# Designing a minibinder against a Bradyrhizobium phage protein

The target is a phage protein from Bradyrhizobium.

Target sequence: MPFSVRGYYADRPQMVTKETARRAFAKAVEWHVVERFTDVTVSDGKKSYSIDEFSLAMAHQEIANTVEAAAELGPKGEGEMKFNSTTRAT

Starting binder: ELELLEELADSAEEIVRRDGKSERAVRFVRKRSRAIVELAKKGGISERKAIIYILYLIIRIIDN

This is the structural model for those sequences.
Amino acid sequence: MPFSVRGYYADRPQMVTKETARRAFAKAVEWHVVERFTDVTVSDGKKSYSIDEFSLAMAHQEIANTVEAAAELGPKGEGEMKFNSTTRAT
Amino acid sequence: ELELLEELADSAEEIVRRDGKSERAVRFVRKRSRAIVELAKKGGISERKAIIYILYLIIRIIDN
């Protein structure tokens, strides 16, 4: 399901769609920070998010994806947290 | 939020590395991410803005 990025440029509404959350987020940030759009939001088709709200959701997702990718590599025994090297003191 | 920020910064290297980017790109992401975290710790930017900037950094590296 595509993402919609909406905002106002010179009081005119603009909308683009992006295939992924990453690309939608990047466009939203570019609009807000670089292009000086106002009221920039990202929608997943169900809910509209501010850039702040979307960033928190993405941060949690990206971290979870990293953990899941490590587990998905299968039974290398690294599914256990922080059990990897003799140099780890913590 | 600071813990989330630190976790994201630590994950940034892995995200970029798993995408097949060079070790130079990985070091760049780590260095920039660390600088952003330090700025947030000093109160120079909010933790929310720091998260936004690190995510944007990761995405720009991956998409380039």
């Amino acid at each position: 399901m595509p993402f919609s990025v909406r905002g106002y440029y010179a009081d005119r509404p603009q909308m683009v769609t992006k295939e992924t959350a990453r690309r939608a987020f990047a466009k939203a940030v570019e609009w807000h920070v670089v292009e000086r759009f106002t009221d920039v939001t990202v929608s997943d088709g169900k809910k509209s998010y501010s850039i702040d709200e979307f960033s928190l959701a993405m941060a949690h997702q990206e971290i979870a994806n990293t953990v899941e990718a490590a587990a998905e590599l299968g039974p290398k025994g690294e599914g256990e947290m922080k059990f990897n090297s003799t140099t780890r003191a913590t | 939020e600071l813990e989330l920020l630190e976790e994201l910064a630590d994950s940034a290297e892995e995200i970029v590395r798993r995408d097949g980017k060079s070790e130079r790109a990985v070091r760049f992401v780590r260095k920039r991410s660390r600088a952003i975290v330090e700025l947030a710790k000093k109160g120079g930017i909010s933790e929310r803005k720091a998260i936004i900037y690190i995510l944007y950094l990761i995405i720009r590296i991956i998409d380039n």

All structures and effects on binding here are computed judgments of a modelled interface, not measurements.

## Around target R22 and R23

The first mutant changes the binder's E to A at position 13, E to A at position 14 and D to L at position 63. E13 has no steady contact, E14 rests on target T66, and D63 grazes target R23. The mutant is expected to be a stronger binder and becomes the incumbent. L63 packs on R23, and binder D19 gains a salt bridge to target R22. These gains may outweigh lost contacts, including binder R60's bridge to target E30, but no single mutation can take the credit.

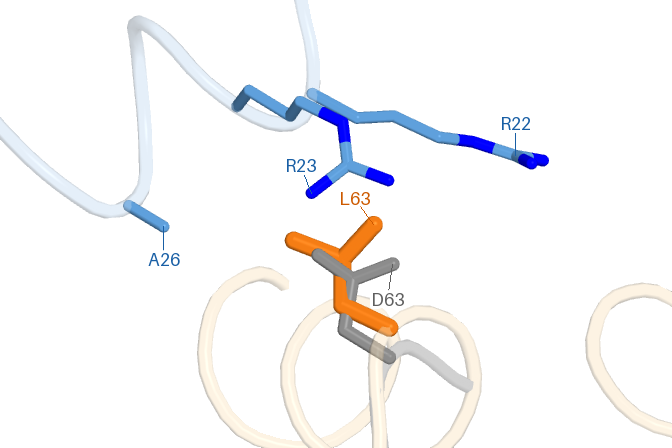
D to L at position 63 near target R22, R23 and A26, with the old side chain gray, the new one orange and target residues blue. Dashes in these pictures mark polar contacts in a single prediction; the text counts only contacts that most of the models share.

Next comes D to E at position 19, where the aspartate pairs with target R22. The modelled interaction gets stronger, and E19 is carried forward. It keeps the salt bridge and also packs on R22, probably because the extra methylene gives it more reach.

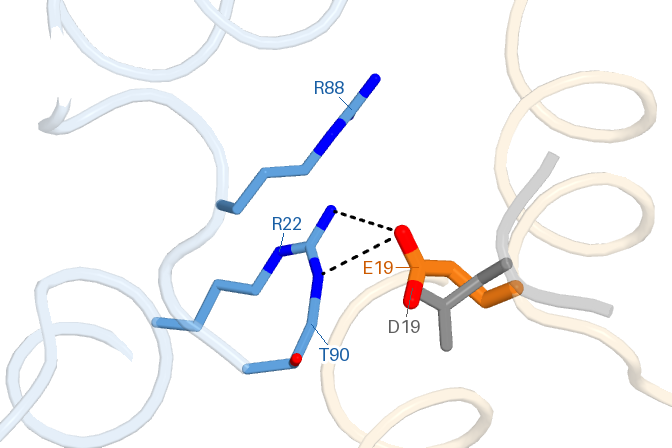
D to E at position 19, with target R22, R88 and T90.

This mutant combines E to Y at position 7, I to V at position 15 and L to F at position 63. The old residues lie against target I63, E62 and R23, respectively. It is expected to be a far weaker binder, and the incumbent stays. No reliable pose emerges, so crowding by the rings and lost packing at position 15 are only guesses.

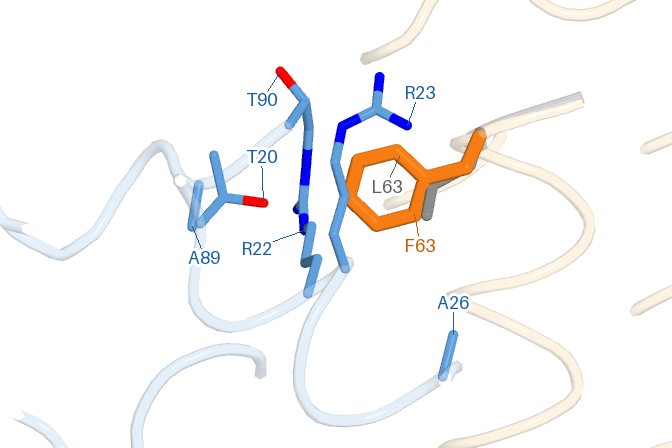
L to F at position 63, laid onto the earlier pose near target R22, R23 and A26.

Now the binder takes R to K at position 18 and E to A at position 19. R18 packs on target A69, and E19 bridges to target R22. The pair is expected to hurt greatly. The binder shifts, leaving K18 on target V34 and A19 brushing target V33. Alanine cannot form the salt bridge, which may have held the binder in place.

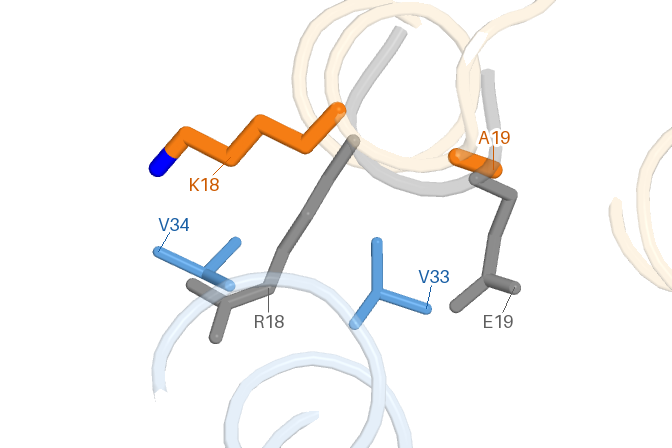
R to K at position 18 and E to A at position 19 near target V33 and V34, with the old binder laid onto the new pose.

The next mutations are R to K at position 48, which skims target D52, and L to E at position 63, which packs on target R23. The modelled interaction is about unchanged, so the incumbent stays. K48 still skims D52, while E63 forms a salt bridge with R23. Arginine offers both a carbon stem and a charged tip, so this may be an even trade.

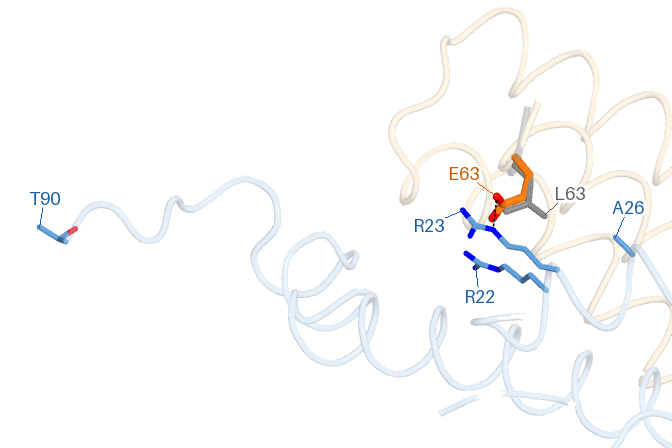
L to E at position 63, with target R22, R23, A26 and T90.

Another mutant repeats those two mutations and adds K to R at position 41, which has no steady target contact. Again, predicted binding is level with the incumbent, which remains. The contacts change just as before, and R41 stays clear of the target, so the added mutation appears neutral.

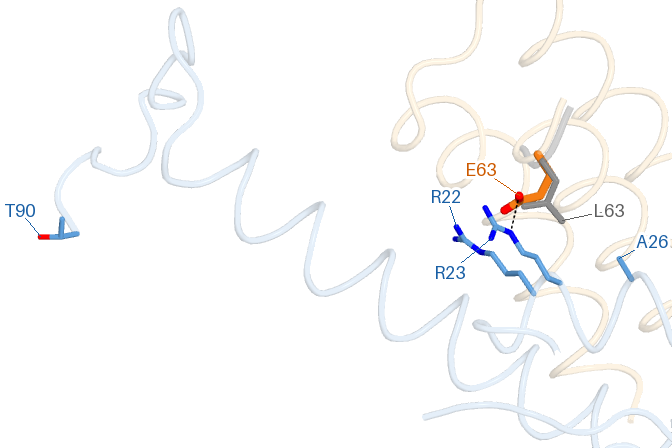
L to E at position 63 in the triple mutant, beside target R22, R23, A26 and T90.

## Along binder helices 1 and 3

Helix 1 receives L to Y at position 4 and E to N at position 7. L4 sits on target A59 and H60, and E7 on target I63. The modelled interaction gets much weaker. Y4 only brushes H60, and N7 hardly reaches I63. The ring may fit poorly, and asparagine offers less carbon for packing than glutamate.

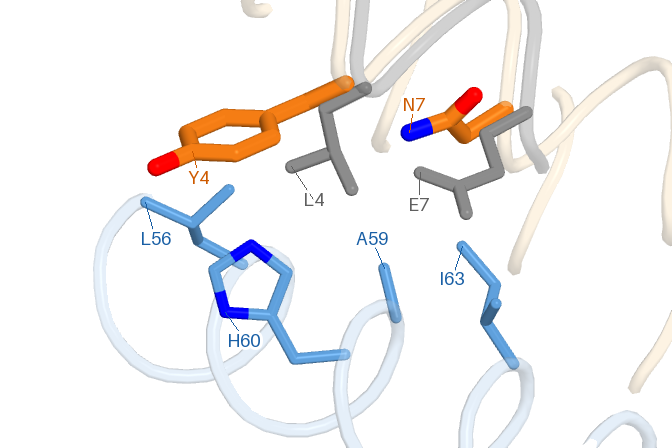
L to Y at position 4 and E to N at position 7, with target L56, A59, H60 and I63.

Farther along come I to T at position 15, which packs on target E62, and E to Q at position 19, the partner of target R22. This is expected to be a much weaker binder, and its placement is uncertain. Glutamine keeps glutamate's length without its charge, so a lost salt bridge is a plausible cause, though the smaller, polar threonine may contribute.

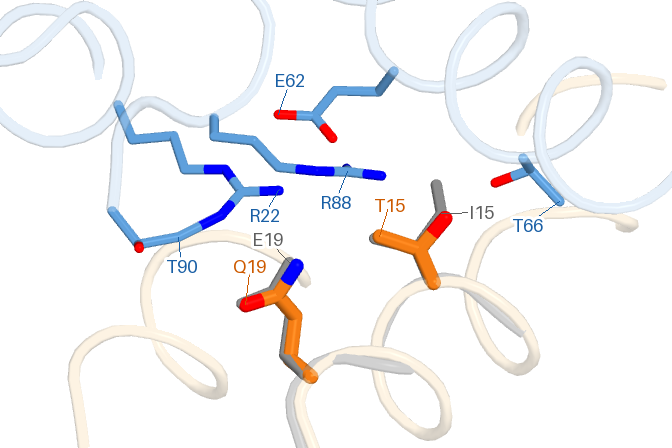
I to T at position 15 and E to Q at position 19, laid onto the earlier pose near target R22, E62 and T66.

Helix 3 takes Y to R at position 56 and I to H at position 62. Y56 covers target A26, V29 and E30 and hydrogen-bonds to E30, while I62 packs on target R22. The mutations are expected to hurt severely, and no dependable pose is found. Arginine may be a poor substitute for a ring on this small nonpolar patch, and histidine may suit R22 less well.

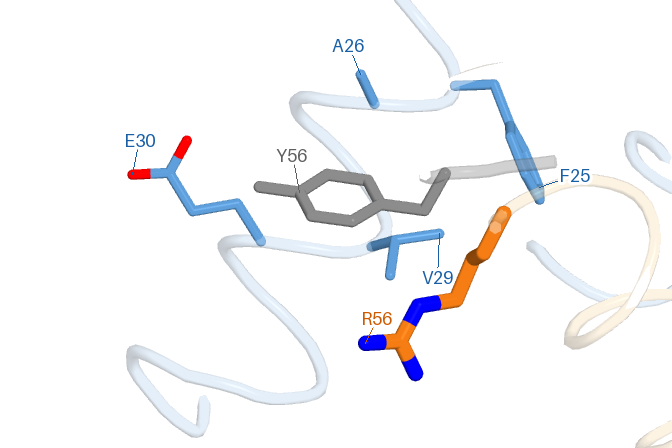
Y to R at position 56, with target F25, A26, V29 and E30.

The following mutant carries L to V at position 8, R to K at position 48 and L to A at position 63. L8 packs on target A59 and I63, R48 grazes target D52, and L63 meets target R23. The modelled interaction gets far weaker, with no trustworthy pose. K48 was tolerated earlier, so suspicion falls on the two shortened leucines.

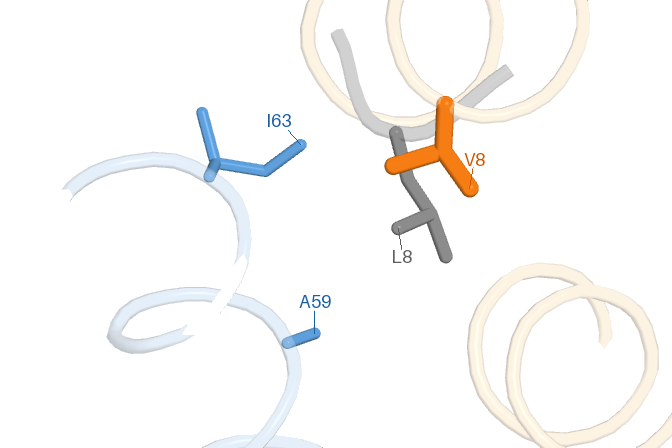
L to V at position 8, with target A59 and I63.

Next are L to Q at position 4, R to F at position 48 and R to L at position 60. L4 rests on target A59 and H60, R48 brushes target D52, and R60 bridges to target E30 in the incumbent. A much weaker binder is expected, and the model cannot place it reliably. Lost nonpolar packing at position 4 could matter, as could removing two positive charges near target acids.

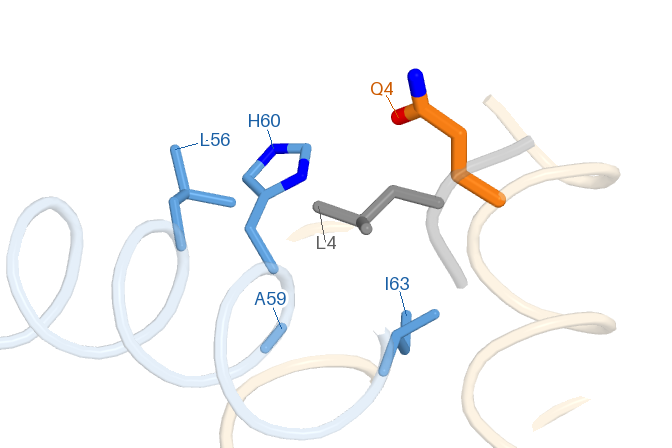
L to Q at position 4, laid onto the earlier pose near target L56, A59, H60 and I63.

This mutant pairs R to K at position 18, against target A69, with L to F at position 55, against target F25, S55 and M58. It is expected to hurt badly, and no convincing pose results. The ring may be too bulky for leucine's site, but K18 also appeared in another much weaker prediction.

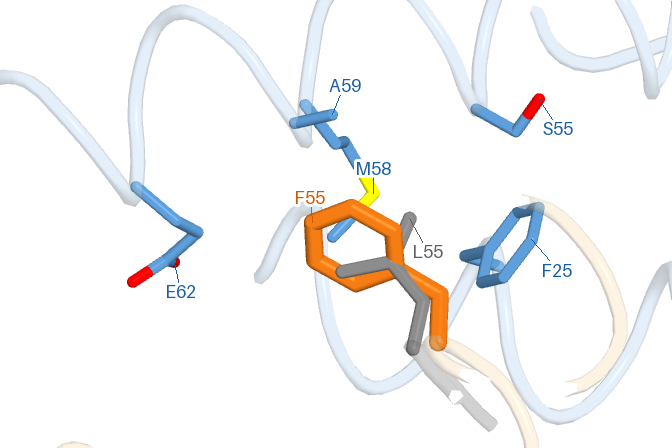
L to F at position 55, with target F25, S55, M58, A59 and E62.

A lone mutation follows, E to L at position 19, where glutamate both packs on and bridges to target R22. The modelled interaction gets far weaker, and the pose becomes uncertain. Packing alone seems insufficient here: together with the alanine and glutamine mutants, this points to a need for negative charge.

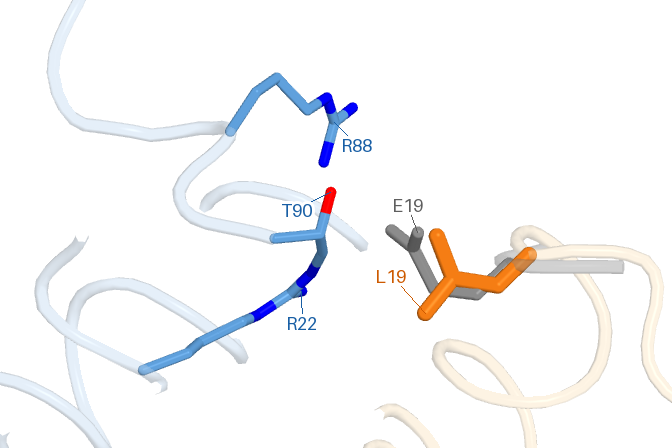
E to L at position 19, laid onto the earlier pose near target R22, R88 and T90.

Helix 3 now takes I to F at position 52, I to L at position 59 and R to K at position 60. I52 lightly touches the target patch around F25, V29 and I51, I59 packs on target R22, F25 and M58, and R60 bridges to target E30. This is expected to be a far weaker binder. F52 packs on the patch, but L59 loses M58, K60 loses E30, and binder Y56 stops packing on target A26 and E30. The larger ring may gain its contacts at its neighbors' expense.

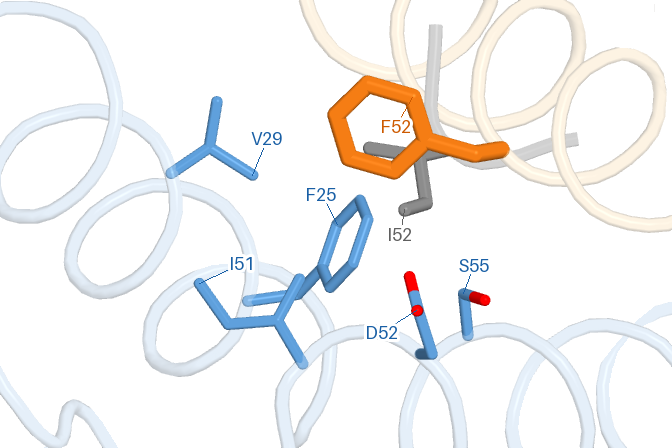
I to F at position 52, with target F25, V29, I51, D52 and S55.

Then come L to I at position 4, R to L at position 48 and L to V at position 63. L4 lies on target A59 and H60, R48 skims target D52, and L63 lies on target R23. The modelled interaction weakens sharply. L48 packs on target D52 and L56, but I4 loses A59 and V63 scarcely reaches R23. Side chains that branch near the backbone may lack leucine's reach.

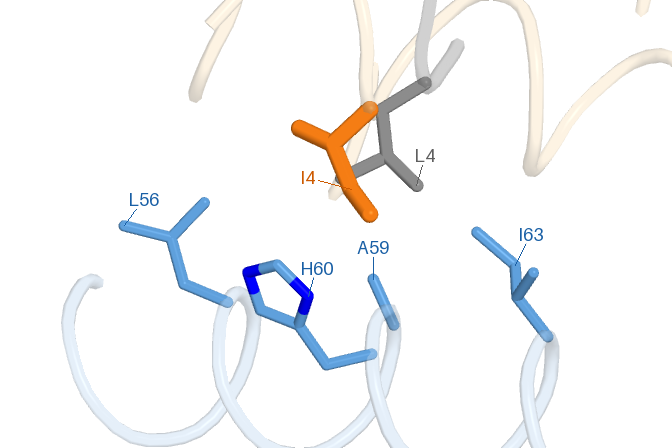
L to I at position 4, with target L56, A59, H60 and I63.

## Target I63, T66 and the interface edges

Helix 1 receives D to R at position 10, which has no steady contact, and S to V at position 11, which just touches target I63. The pair is expected to help, and this mutant becomes the incumbent. V11 packs on target I63 and T66, while R10 makes no lasting contact. Added nonpolar packing is the likelier explanation, although the mutations are not tested apart.

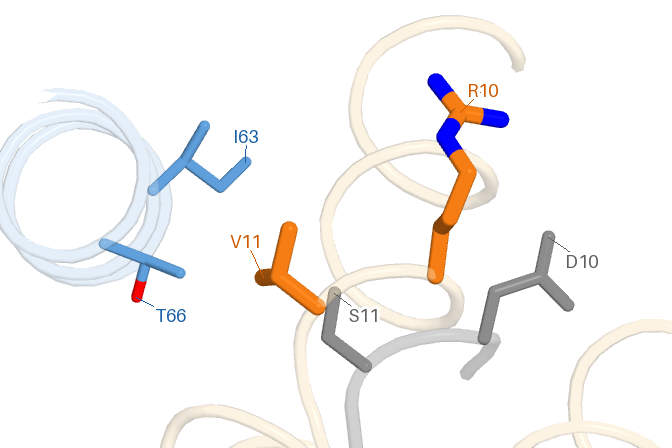
S to V at position 11 and D to R at position 10, with target I63 and T66.

The next mutant has E to S at position 1, K to R at position 42 and R to K at position 60. Only R60 touches the target, and by now only faintly, at E30. It is expected to be a stronger binder, and all three mutations are kept. None of the new residues holds a steady contact, and although binder I62 gains target T90, the contacts do not really explain the result.

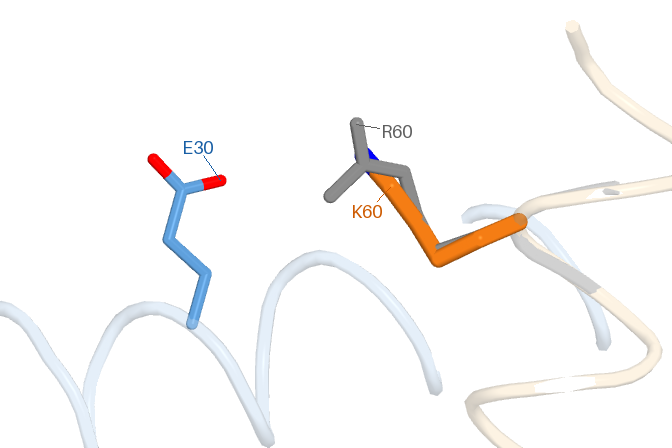
R to K at position 60, with target E30.

Now come E to Q at position 7, I to Q at position 15 and I to V at position 52. E7 packs on target I63, I15 on target E62, and I52 on target F25 and I51. The modelled interaction gets weaker, so the incumbent stays. Q7 and V52 keep those partners, Q15 trades packing for hydrogen bonds to target E62 and T66, and binder I62 loses target T90. The hydrogen bonds may not repay the lost nonpolar contact.

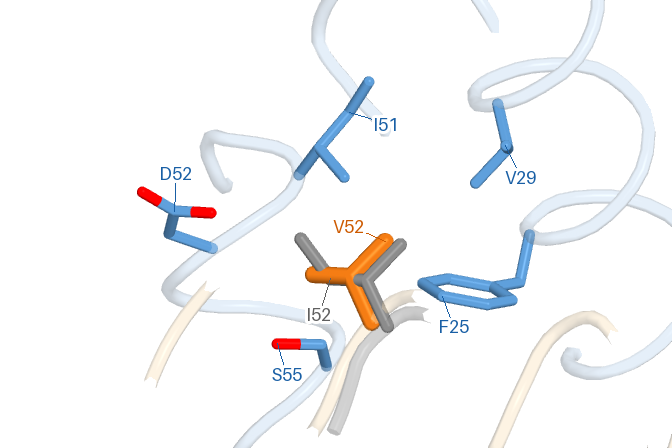
I to V at position 52, with target F25, V29, I51, D52 and S55.

Another mutant joins E to R at position 7, on target I63, with L to E at position 63, on target R23 and T90. Predicted binding is about the same, and the incumbent stands. R7 still packs on I63, suggesting that length matters more than charge there. E63 again exchanges packing for a salt bridge to R23.

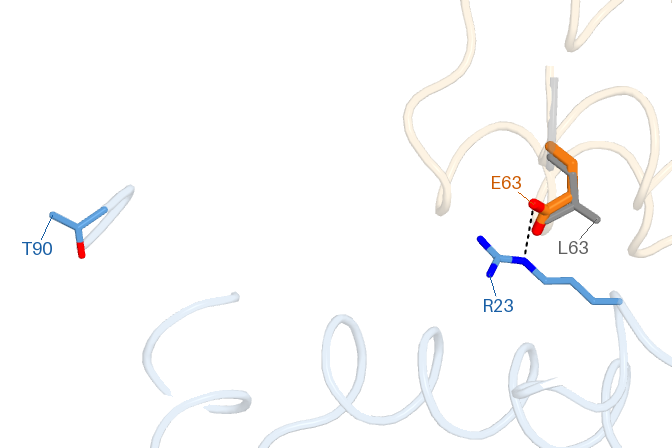
L to E at position 63, with target R23 and T90.

## What the target asks of a binder

The best design is the incumbent carrying S1, R10, V11, A13, A14, E19, R42, K60 and L63. It is expected to be a far stronger binder than the start, and its interface is predicted with confidence.

Final binder: SLELLEELARVAAAIVRREGKSERAVRFVRKRSRAIVELAKRGGISERKAIIYILYLIIKIILN

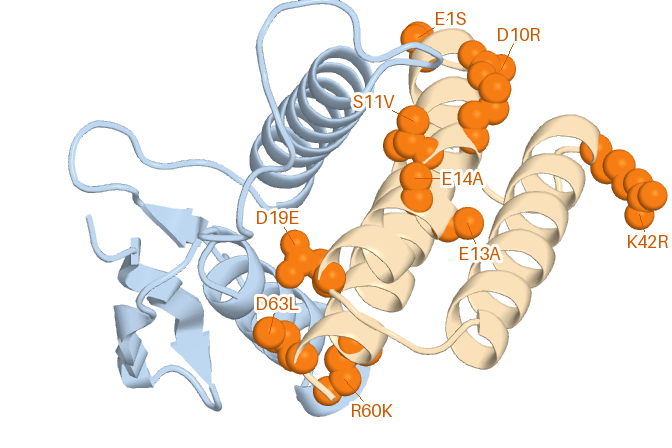
The final complex, with the target pale blue, the binder pale orange and side chains that differ from the start as orange spheres.

The clearest preference in the predictions is for glutamate at binder position 19, opposite target R22. On helix 1, they also favor nonpolar L4, L8, V11 and I15 along target A59, H60, E62, I63 and T66, with R18 on target A69. On helix 3, they favor keeping I52, L55, Y56 and I59 around target F25, A26 and V29. Position 63 accepts leucine or glutamate against target R23, position 7 accepts a long side chain of either charge, and position 60 needs no salt bridge.

The predictions argue against removing the charge at position 19. More tentatively, since those mutations came in groups, they disfavor shortening the contacting leucines, putting polar residues in place of nonpolar packing, and adding aromatic rings where slimmer side chains already fit.